User: The target is an XRE family transcriptional regulator from Actinomycetes.

Target sequence: MTNHPAVEQVASEVRAAMARKRKTANDLASVLKMSPHTAGSRLNAKVPFNVVEIDVIARWLDVDPATLLPSMQALAPSSPAGAA

Starting binder: SSEKKAKKIARYERIFRRAIRQIREVSRRRGWSSARIRRAIRIAEQLFQLQIYAILAGGVDDDLDDDEIVLIFLRLALR

Folding the sequences together gives this model.
Amino acid sequence: MTNHPAVEQVASEVRAAMARKRKTANDLASVLKMSPHTAGSRLNAKVPFNVVEIDVIARWLDVDPATLLPSMQALAPSSPAGAA
Amino acid sequence: SSEKKAKKIARYERIFRRAIRQIREVSRRRGWSSARIRRAIRIAEQLFQLQIYAILAGGVDDDLDDDEIVLIFLRLALR
Repeated sequence: MTNHPAVEQVASEVRAAMARKRKTANDLASVLKMSPHTAGSRLNAKVPFNVVEIDVIARWLDVDPATLLPSMQALAPSSPAGAA
Repeated sequence: SSEKKAKKIARYERIFRRAIRQIREVSRRRGWSSARIRRAIRIAEQLFQLQIYAILAGGVDDDLDDDEIVLIFLRLALR
């Protein structure tokens, strides 16, 4: 199944922020209190991060949460997957 | 089930409406510019839409009450 652009955008920003802070998928699993498999599903955009998880991640990585959120363009219901 | 998802969406619609009201009130008390207030509202909108996608994908149940989630919206939007 092709991942929704908004879901992929969030996952991509989280991965980038983690890389800058030298955090691993296992670190994410630990902070969100979930299995490595479950954390991996979010990082690969199989399952969207939710609002509670974004709150935890932004504080954990000390980043402005706005940088993790999908653009309104990516959220548009009529926008096809992969449209830029 | 789709019935459970609809109930969760309705819950978050109420939370979102409360959050928008609180964001406008707090930002006004803080003397924020109209542009800064609009940015905060946009962030809350982005959070709400992301939460809807999470619910539709079979998202994780939280054990937080509505007040706690409203506070999360405020914390994220009023930075």

How does this design sit?

Model: The structures and changes in binding described here all come from computation, not experiment. The binder's second helix lays Ile43, Leu47 and Leu50 on a nonpolar target surface that includes Val10, Phe49, Val51, Ile54 and Leu69. Its third helix lies by the target's Asp55, Arg59 and Pro65. Each variant is built on, and compared with, the best design so far, called the template.

User: What happens with leucine in place of Phe16, a first-helix residue with no steady target contact?

Model: Predicted binding is reduced. Leucine makes no steady contact either, so the interface offers no explanation. The smaller side chain may support the binder's own fold less well.

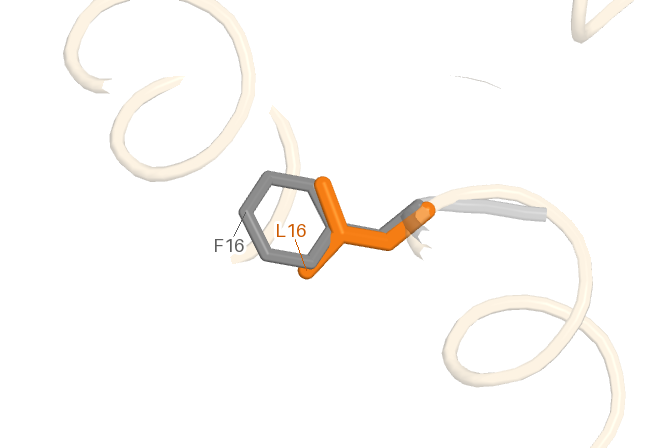
Leucine in place of Phe16, old side chain gray and new orange, with no target residue (blue in these close-ups) near enough to draw. Throughout, dashed lines are the polar contacts of just the one model drawn; the text goes by what most predictions agree on, which may be fewer bonds.

User: What about tryptophan in place of Ile43, valine in place of Leu50 and serine in place of Tyr53, all in the second helix? Ile43 touches the target's Ala66 and Leu69, and Leu50 its Val10, Phe49 and Ile54. Tyr53 lies against its His4 and Leu75, hydrogen bonding to both.

Model: This variant comes out far behind in the prediction. Trp43 keeps the same partners, but Val50 only grazes its pocket and Ser53 touches just Pro48. The binder's Gln46 also loses the target's Leu69 and its hydrogen bond to the Pro70 backbone. Looser packing is a plausible cause, though no single mutation can be blamed.

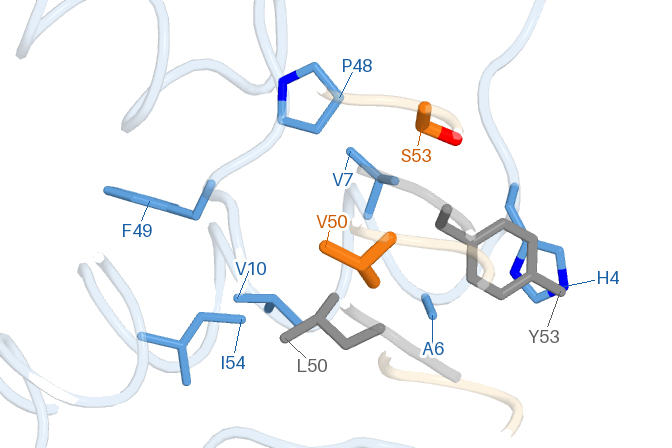
Serine in place of Tyr53 and valine in place of Leu50, with target His4, Val10, Pro48, Phe49 and Ile54.

User: And phenylalanine in place of Gln51? This second-helix glutamine rests on the target's Val51 and hydrogen bonds to its backbone.

Model: Computed binding goes down sharply. The ring meets the target's Asn50, Val51 and Ile54 but cannot form that bond. The binder shifts, pulling its Leu47 off Val51 and its Leu50 off Phe49 and Ile54. Glutamine probably helps hold the helix in register.

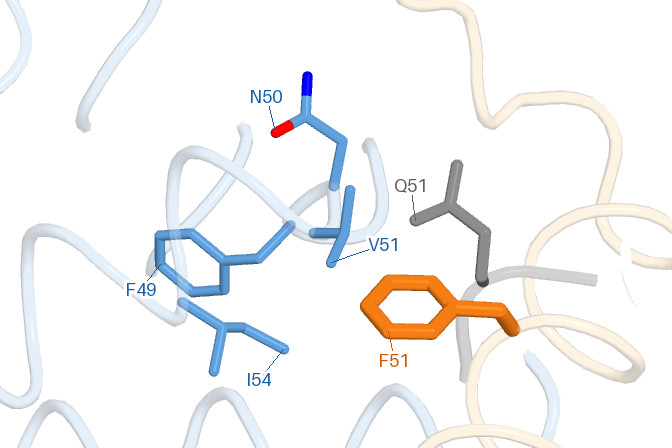
Phenylalanine in place of Gln51, with target Phe49, Asn50, Val51 and Ile54.

User: How does isoleucine fare in place of Leu64, a loop residue touching the target's Val52?

Model: It is predicted to be neutral, and the template stays. Isoleucine touches Val52 too, so either nonpolar shape seems to serve.

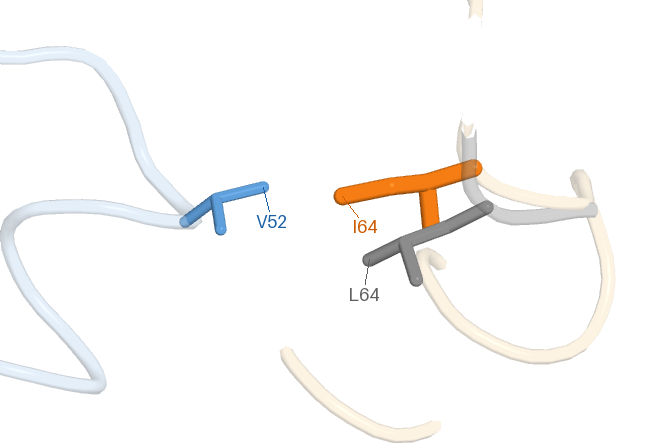
Isoleucine in place of Leu64, beside target Val52.

User: Consider isoleucine in place of Leu50, glutamine in place of Leu76 and lysine in place of Arg79. Leu50 sits in its pocket, third-helix Leu76 touches the target's Asp55 and Pro65, and Arg79, at the binder's tip, touches Pro65.

Model: By the model, this variant is much less likely to bind. Ile50 keeps Val10 and Ile54 but trades Phe49 for Pro70. Gln76 puts a polar group against leucine's former partners, and Lys79 hardly reaches Pro65. Poorer nonpolar fit at either site could be responsible.

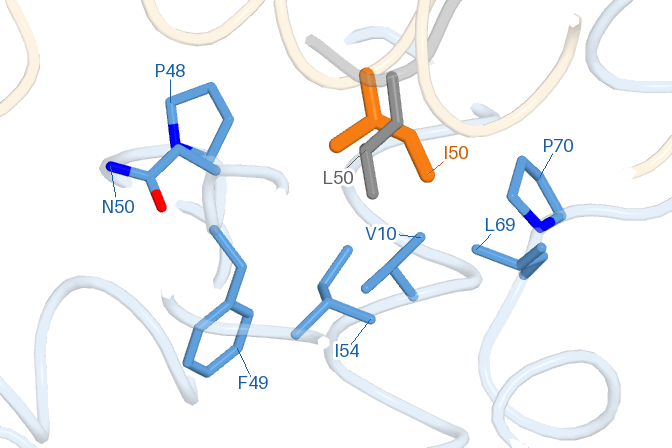
Isoleucine in place of Leu50, with target Val10, Phe49, Ile54 and Pro70.

User: What of arginine in place of Lys7, serine in place of Tyr12 and tyrosine in place of Phe73? The first two are first-helix positions without steady target contact, while Phe73, in the third helix, rests on the target's Val51.

Model: Predicted binding is improved, and all three mutations enter the template. Arg7 and Ser12 have no steady contact, and Tyr73 only brushes Val51. Elsewhere, the backbone of the binder's Gly59 gains a hydrogen bond to the target's Asn50. That may account for the gain, but which mutation brings it about is unclear.

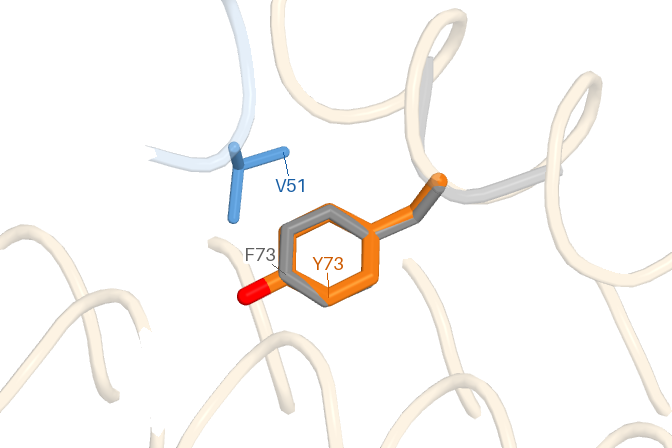
Tyrosine in place of Phe73, beside target Val51.

User: Does alanine in place of Glu3 matter? That first-helix glutamate has no steady partner on the target.

Model: Computed binding holds about level, so Glu3 stays. Alanine has no partner either, consistent with a position outside the interface.

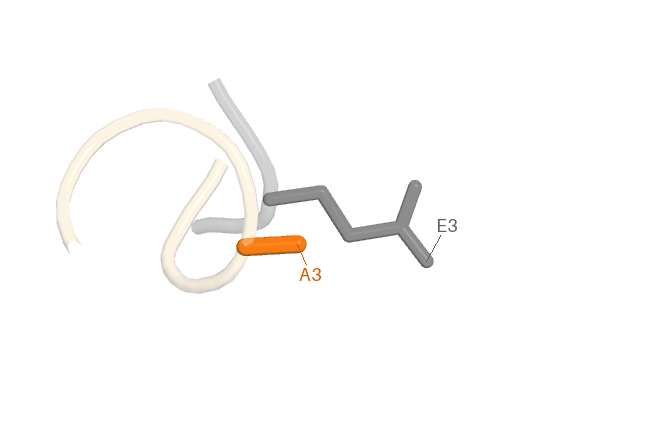
Alanine in place of Glu3, with no target residue close enough to draw.

User: And tryptophan in place of Arg75? This third-helix arginine forms a salt bridge with the target's Asp55, while lying near the like charge of its Arg59.

Model: The mutation is predicted to be strongly deleterious. Tryptophan finds no steady contact. It gives up a salt bridge with nothing in return, and a bulky, uncharged ring probably suits this charged patch poorly.

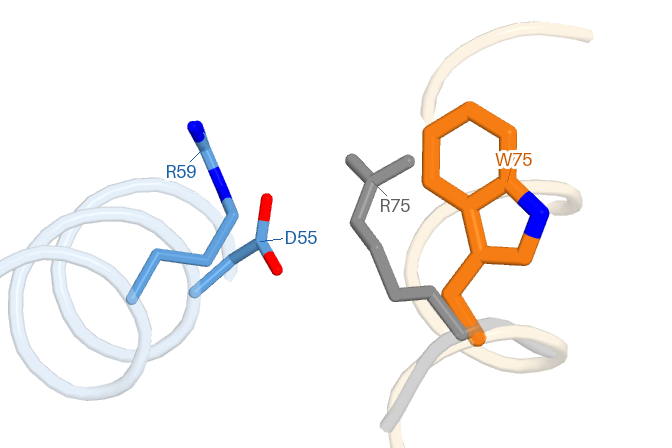
Tryptophan in place of Arg75, with target Asp55 and Arg59.

User: What about histidine in place of Arg79? In the current template, this arginine forms a salt bridge with the target's Asp62, hydrogen bonds to the Val63 backbone and touches Pro65.

Model: Histidine comes out ahead in the prediction and joins the template. It gives up both polar links and lies against Asp64 and Pro65. A compact ring may settle there better than a long, flexible chain, although the contacts alone would not suggest a gain.

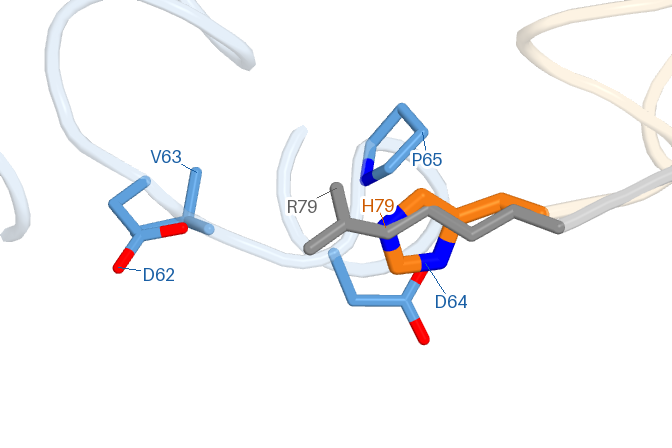
Histidine in place of Arg79, with target Asp62, Val63, Asp64 and Pro65.

User: How about lysine in place of Asp61, a loop residue with no lasting target contact?

Model: Predicted binding is essentially unchanged, and Asp61 remains. Lysine also stays clear of the target, which is probably why reversing the charge matters so little.

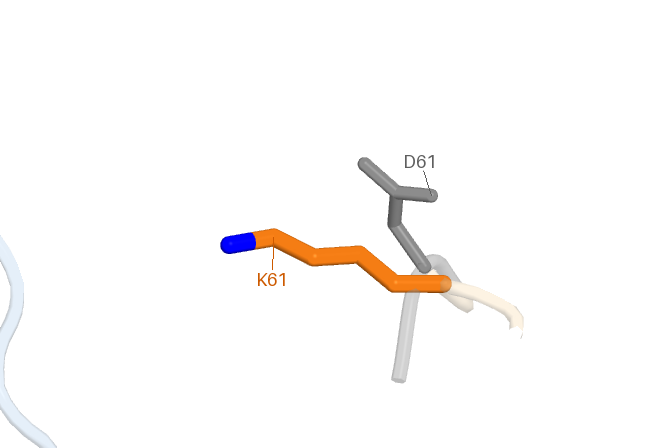
Lysine in place of Asp61, with no target residue within drawing range.

User: And leucine in place of Ala57, which meets the target's Pro48 from the end of the second helix?

Model: The prediction puts the two about even, so alanine is kept. Leucine still touches Pro48, while the binder's Tyr53 loses that contact and its Gln46 loses the target's Met72 and Leu75. The extra bulk seems to fit without any net benefit.

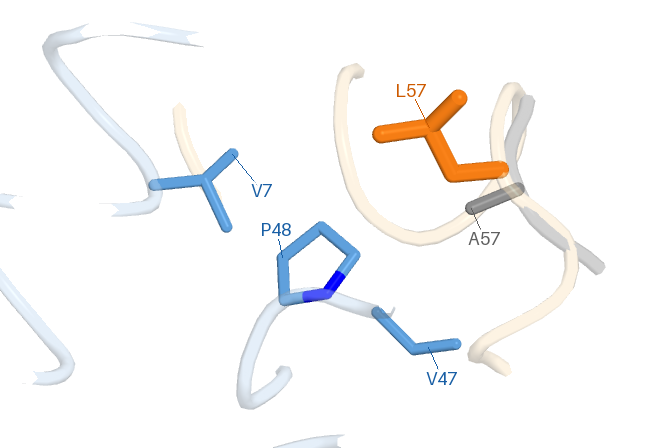
Leucine in place of Ala57, with target Val7, Val47 and Pro48.

User: Take aspartate in place of Gln51, threonine in place of Ile72 and phenylalanine in place of Arg75. Gln51 bonds to the target's Val51 backbone, third-helix Ile72 touches its Val52 and Asp55, and Arg75 pairs with Asp55.

Model: Computed binding goes down a long way. Asp51 loses the hydrogen bond, Thr72 trades Val52 for Val51, and Phe75 lies against Arg59 with no salt bridge. The binder's Arg39 also parts from the target's Asp64, and its Ile43 from Ala66 and Leu69. The lost polar links fit the earlier single mutations at 51 and 75, but their shares cannot be separated.

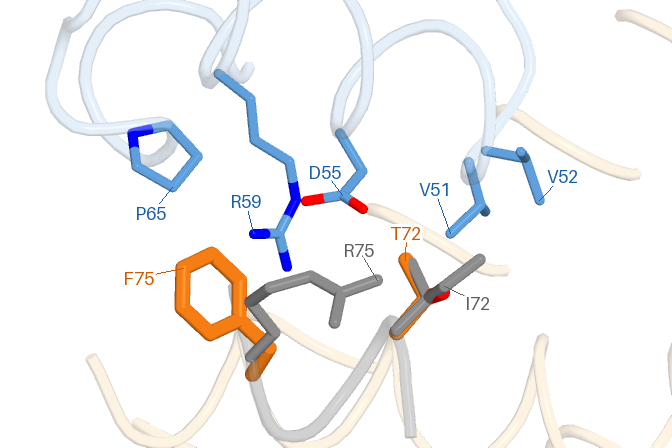
Threonine in place of Ile72 and phenylalanine in place of Arg75, with target Val51, Val52, Asp55 and Arg59.

User: What does serine do in place of Gly59, the loop residue whose backbone bonds to the target's Asn50?

Model: It is predicted to make little difference, and glycine stays. The bond survives, presumably because the backbone can form it with either residue.

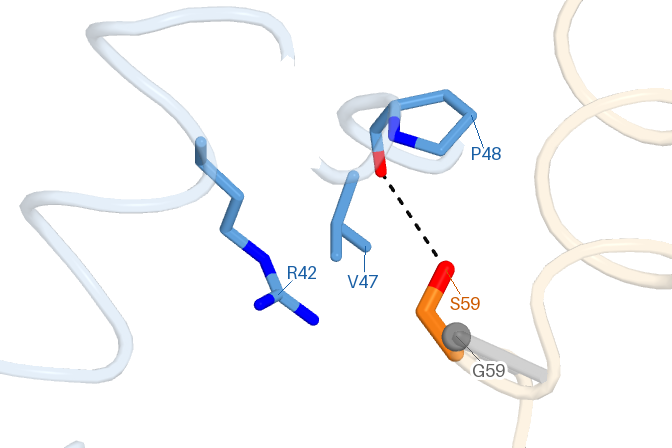
Serine in place of Gly59, with target Arg42, Val47 and Pro48.

User: Suppose there is lysine in place of Arg42, histidine in place of Phe48 and isoleucine in place of Arg75. In the second helix, Arg42 touches the target's Met72 and Phe48 has no steady contact; Arg75 pairs with Asp55.

Model: Predicted binding is greatly reduced. Lys42 scarcely reaches Met72, His48 has no steady contact, and Ile75 only skims Asp55 and Arg59. Losing the salt bridge is again a suspect, though the other mutations may contribute.

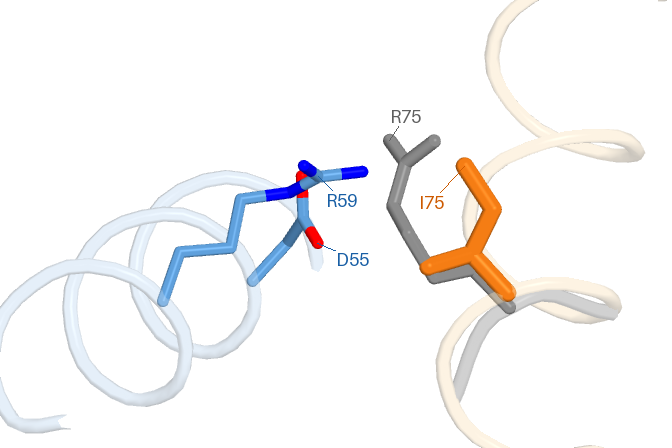
Isoleucine in place of Arg75, with target Asp55 and Arg59.

User: And leucine in place of Tyr53? The template's tyrosine hydrogen bonds to the target's His4 and lies against His4, Val7, Pro48, Leu75 and Pro80.

Model: The model makes this variant more likely to bind, and it becomes the template. Leu53 touches only His4, while the binder's Arg42 loses Met72 and its Gln46 loses Leu75. These thinner contacts do not explain the gain. Leucine's greater tendency to form a helix might play a part.

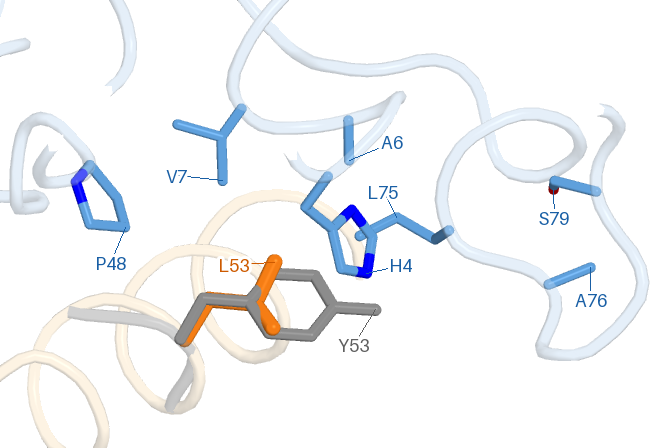
Leucine in place of Tyr53, with target His4, Val7, Pro48 and Leu75.

User: What about phenylalanine in place of Leu50, among the target's Val10, Phe49 and Ile54?

Model: It comes out behind in the prediction. The ring keeps those partners and adds Ala6, Val7, Pro48, Pro70 and Leu75, but the binder's Gly59 loses its bond to Asn50. The larger side chain may disturb how the helix sits, outweighing its wider reach.

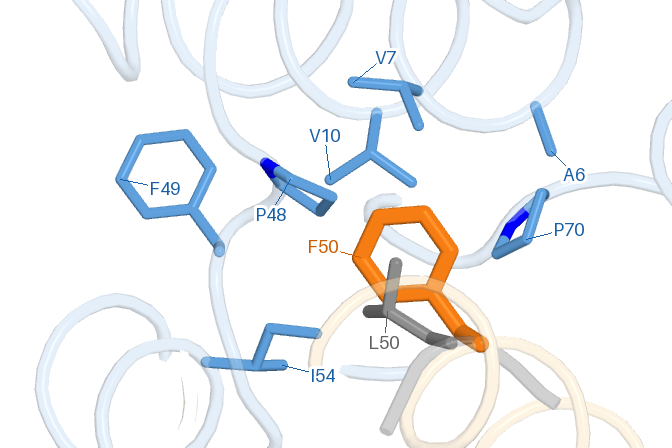
Phenylalanine in place of Leu50, with target Ala6, Val7, Val10, Pro48, Phe49, Ile54 and Pro70.

User: And glutamate in place of Arg75, which pairs with the target's Asp55 and lies near its Arg59?

Model: Computed binding stays about the same, and arginine is retained. Glutamate mirrors the arrangement, pairing with Arg59 while lying near the like charge of Asp55. Since the target offers both charges, having a salt bridge appears to matter more than which partner supplies it.

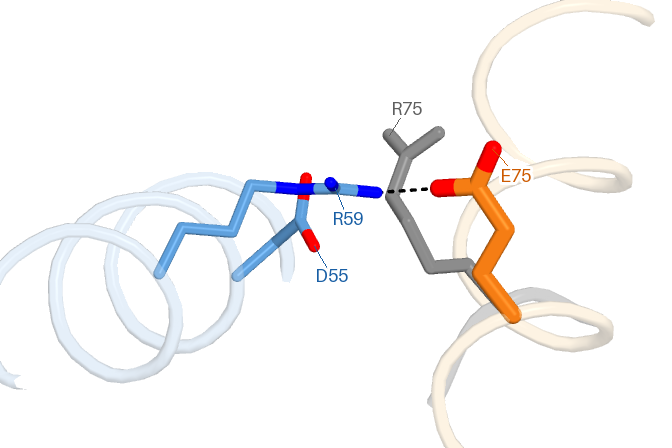
Glutamate in place of Arg75, with target Asp55 and Arg59.

User: Which design is best overall?

Model: The one carrying Arg7, Ser12, Leu53, Tyr73 and His79. It comes out far ahead of the start in the prediction, and its interface is modelled with confidence.

Final sequence: SSEKKARKIARSERIFRRAIRQIREVSRRRGWSSARIRRAIRIAEQLFQLQILAILAGGVDDDLDDDEIVLIYLRLALH

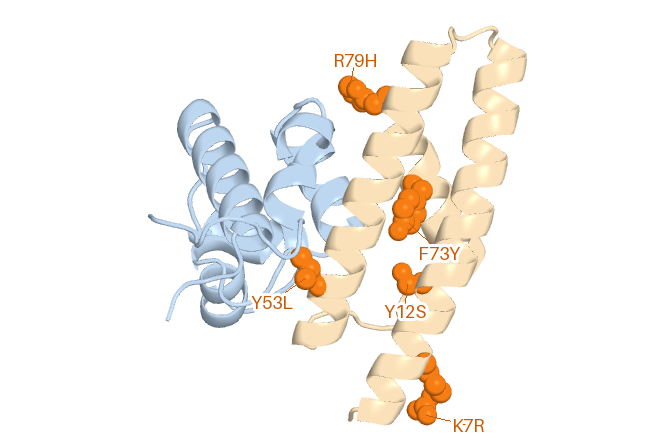
The final complex, with the target pale blue, the binder pale orange and side chains that differ from the start as orange spheres.

User: So what does this target want from a binder?

Model: The predictions favor a helix laying nonpolar side chains, the binder's Ile43, Leu47 and Leu50, across the target's hydrophobic surface, with Ile72 and Leu76 alongside. At 50, leucine beats phenylalanine, and valine and isoleucine appear only in variants that fall far behind.

Polar links frame that core. The binder's Gln51 and Gln46 bond to the target's backbone, the Gly59 backbone to Asn50, and Arg39 pairs with Asp64, though among these side chains only Gln51 is probed alone. Position 75 favors a charged side chain, either arginine or glutamate, that can pair with the target's Asp55 or Arg59.

At the edges, the predictions prefer leucine to tyrosine at 53 and histidine to arginine at 79, and tolerate the changes tried at 3, 57, 59, 61 and 64. They argue against an aromatic ring at 50 or 51, a hydrophobic side chain at 75, and shrinking Phe16 to leucine, even though it lies outside the interface.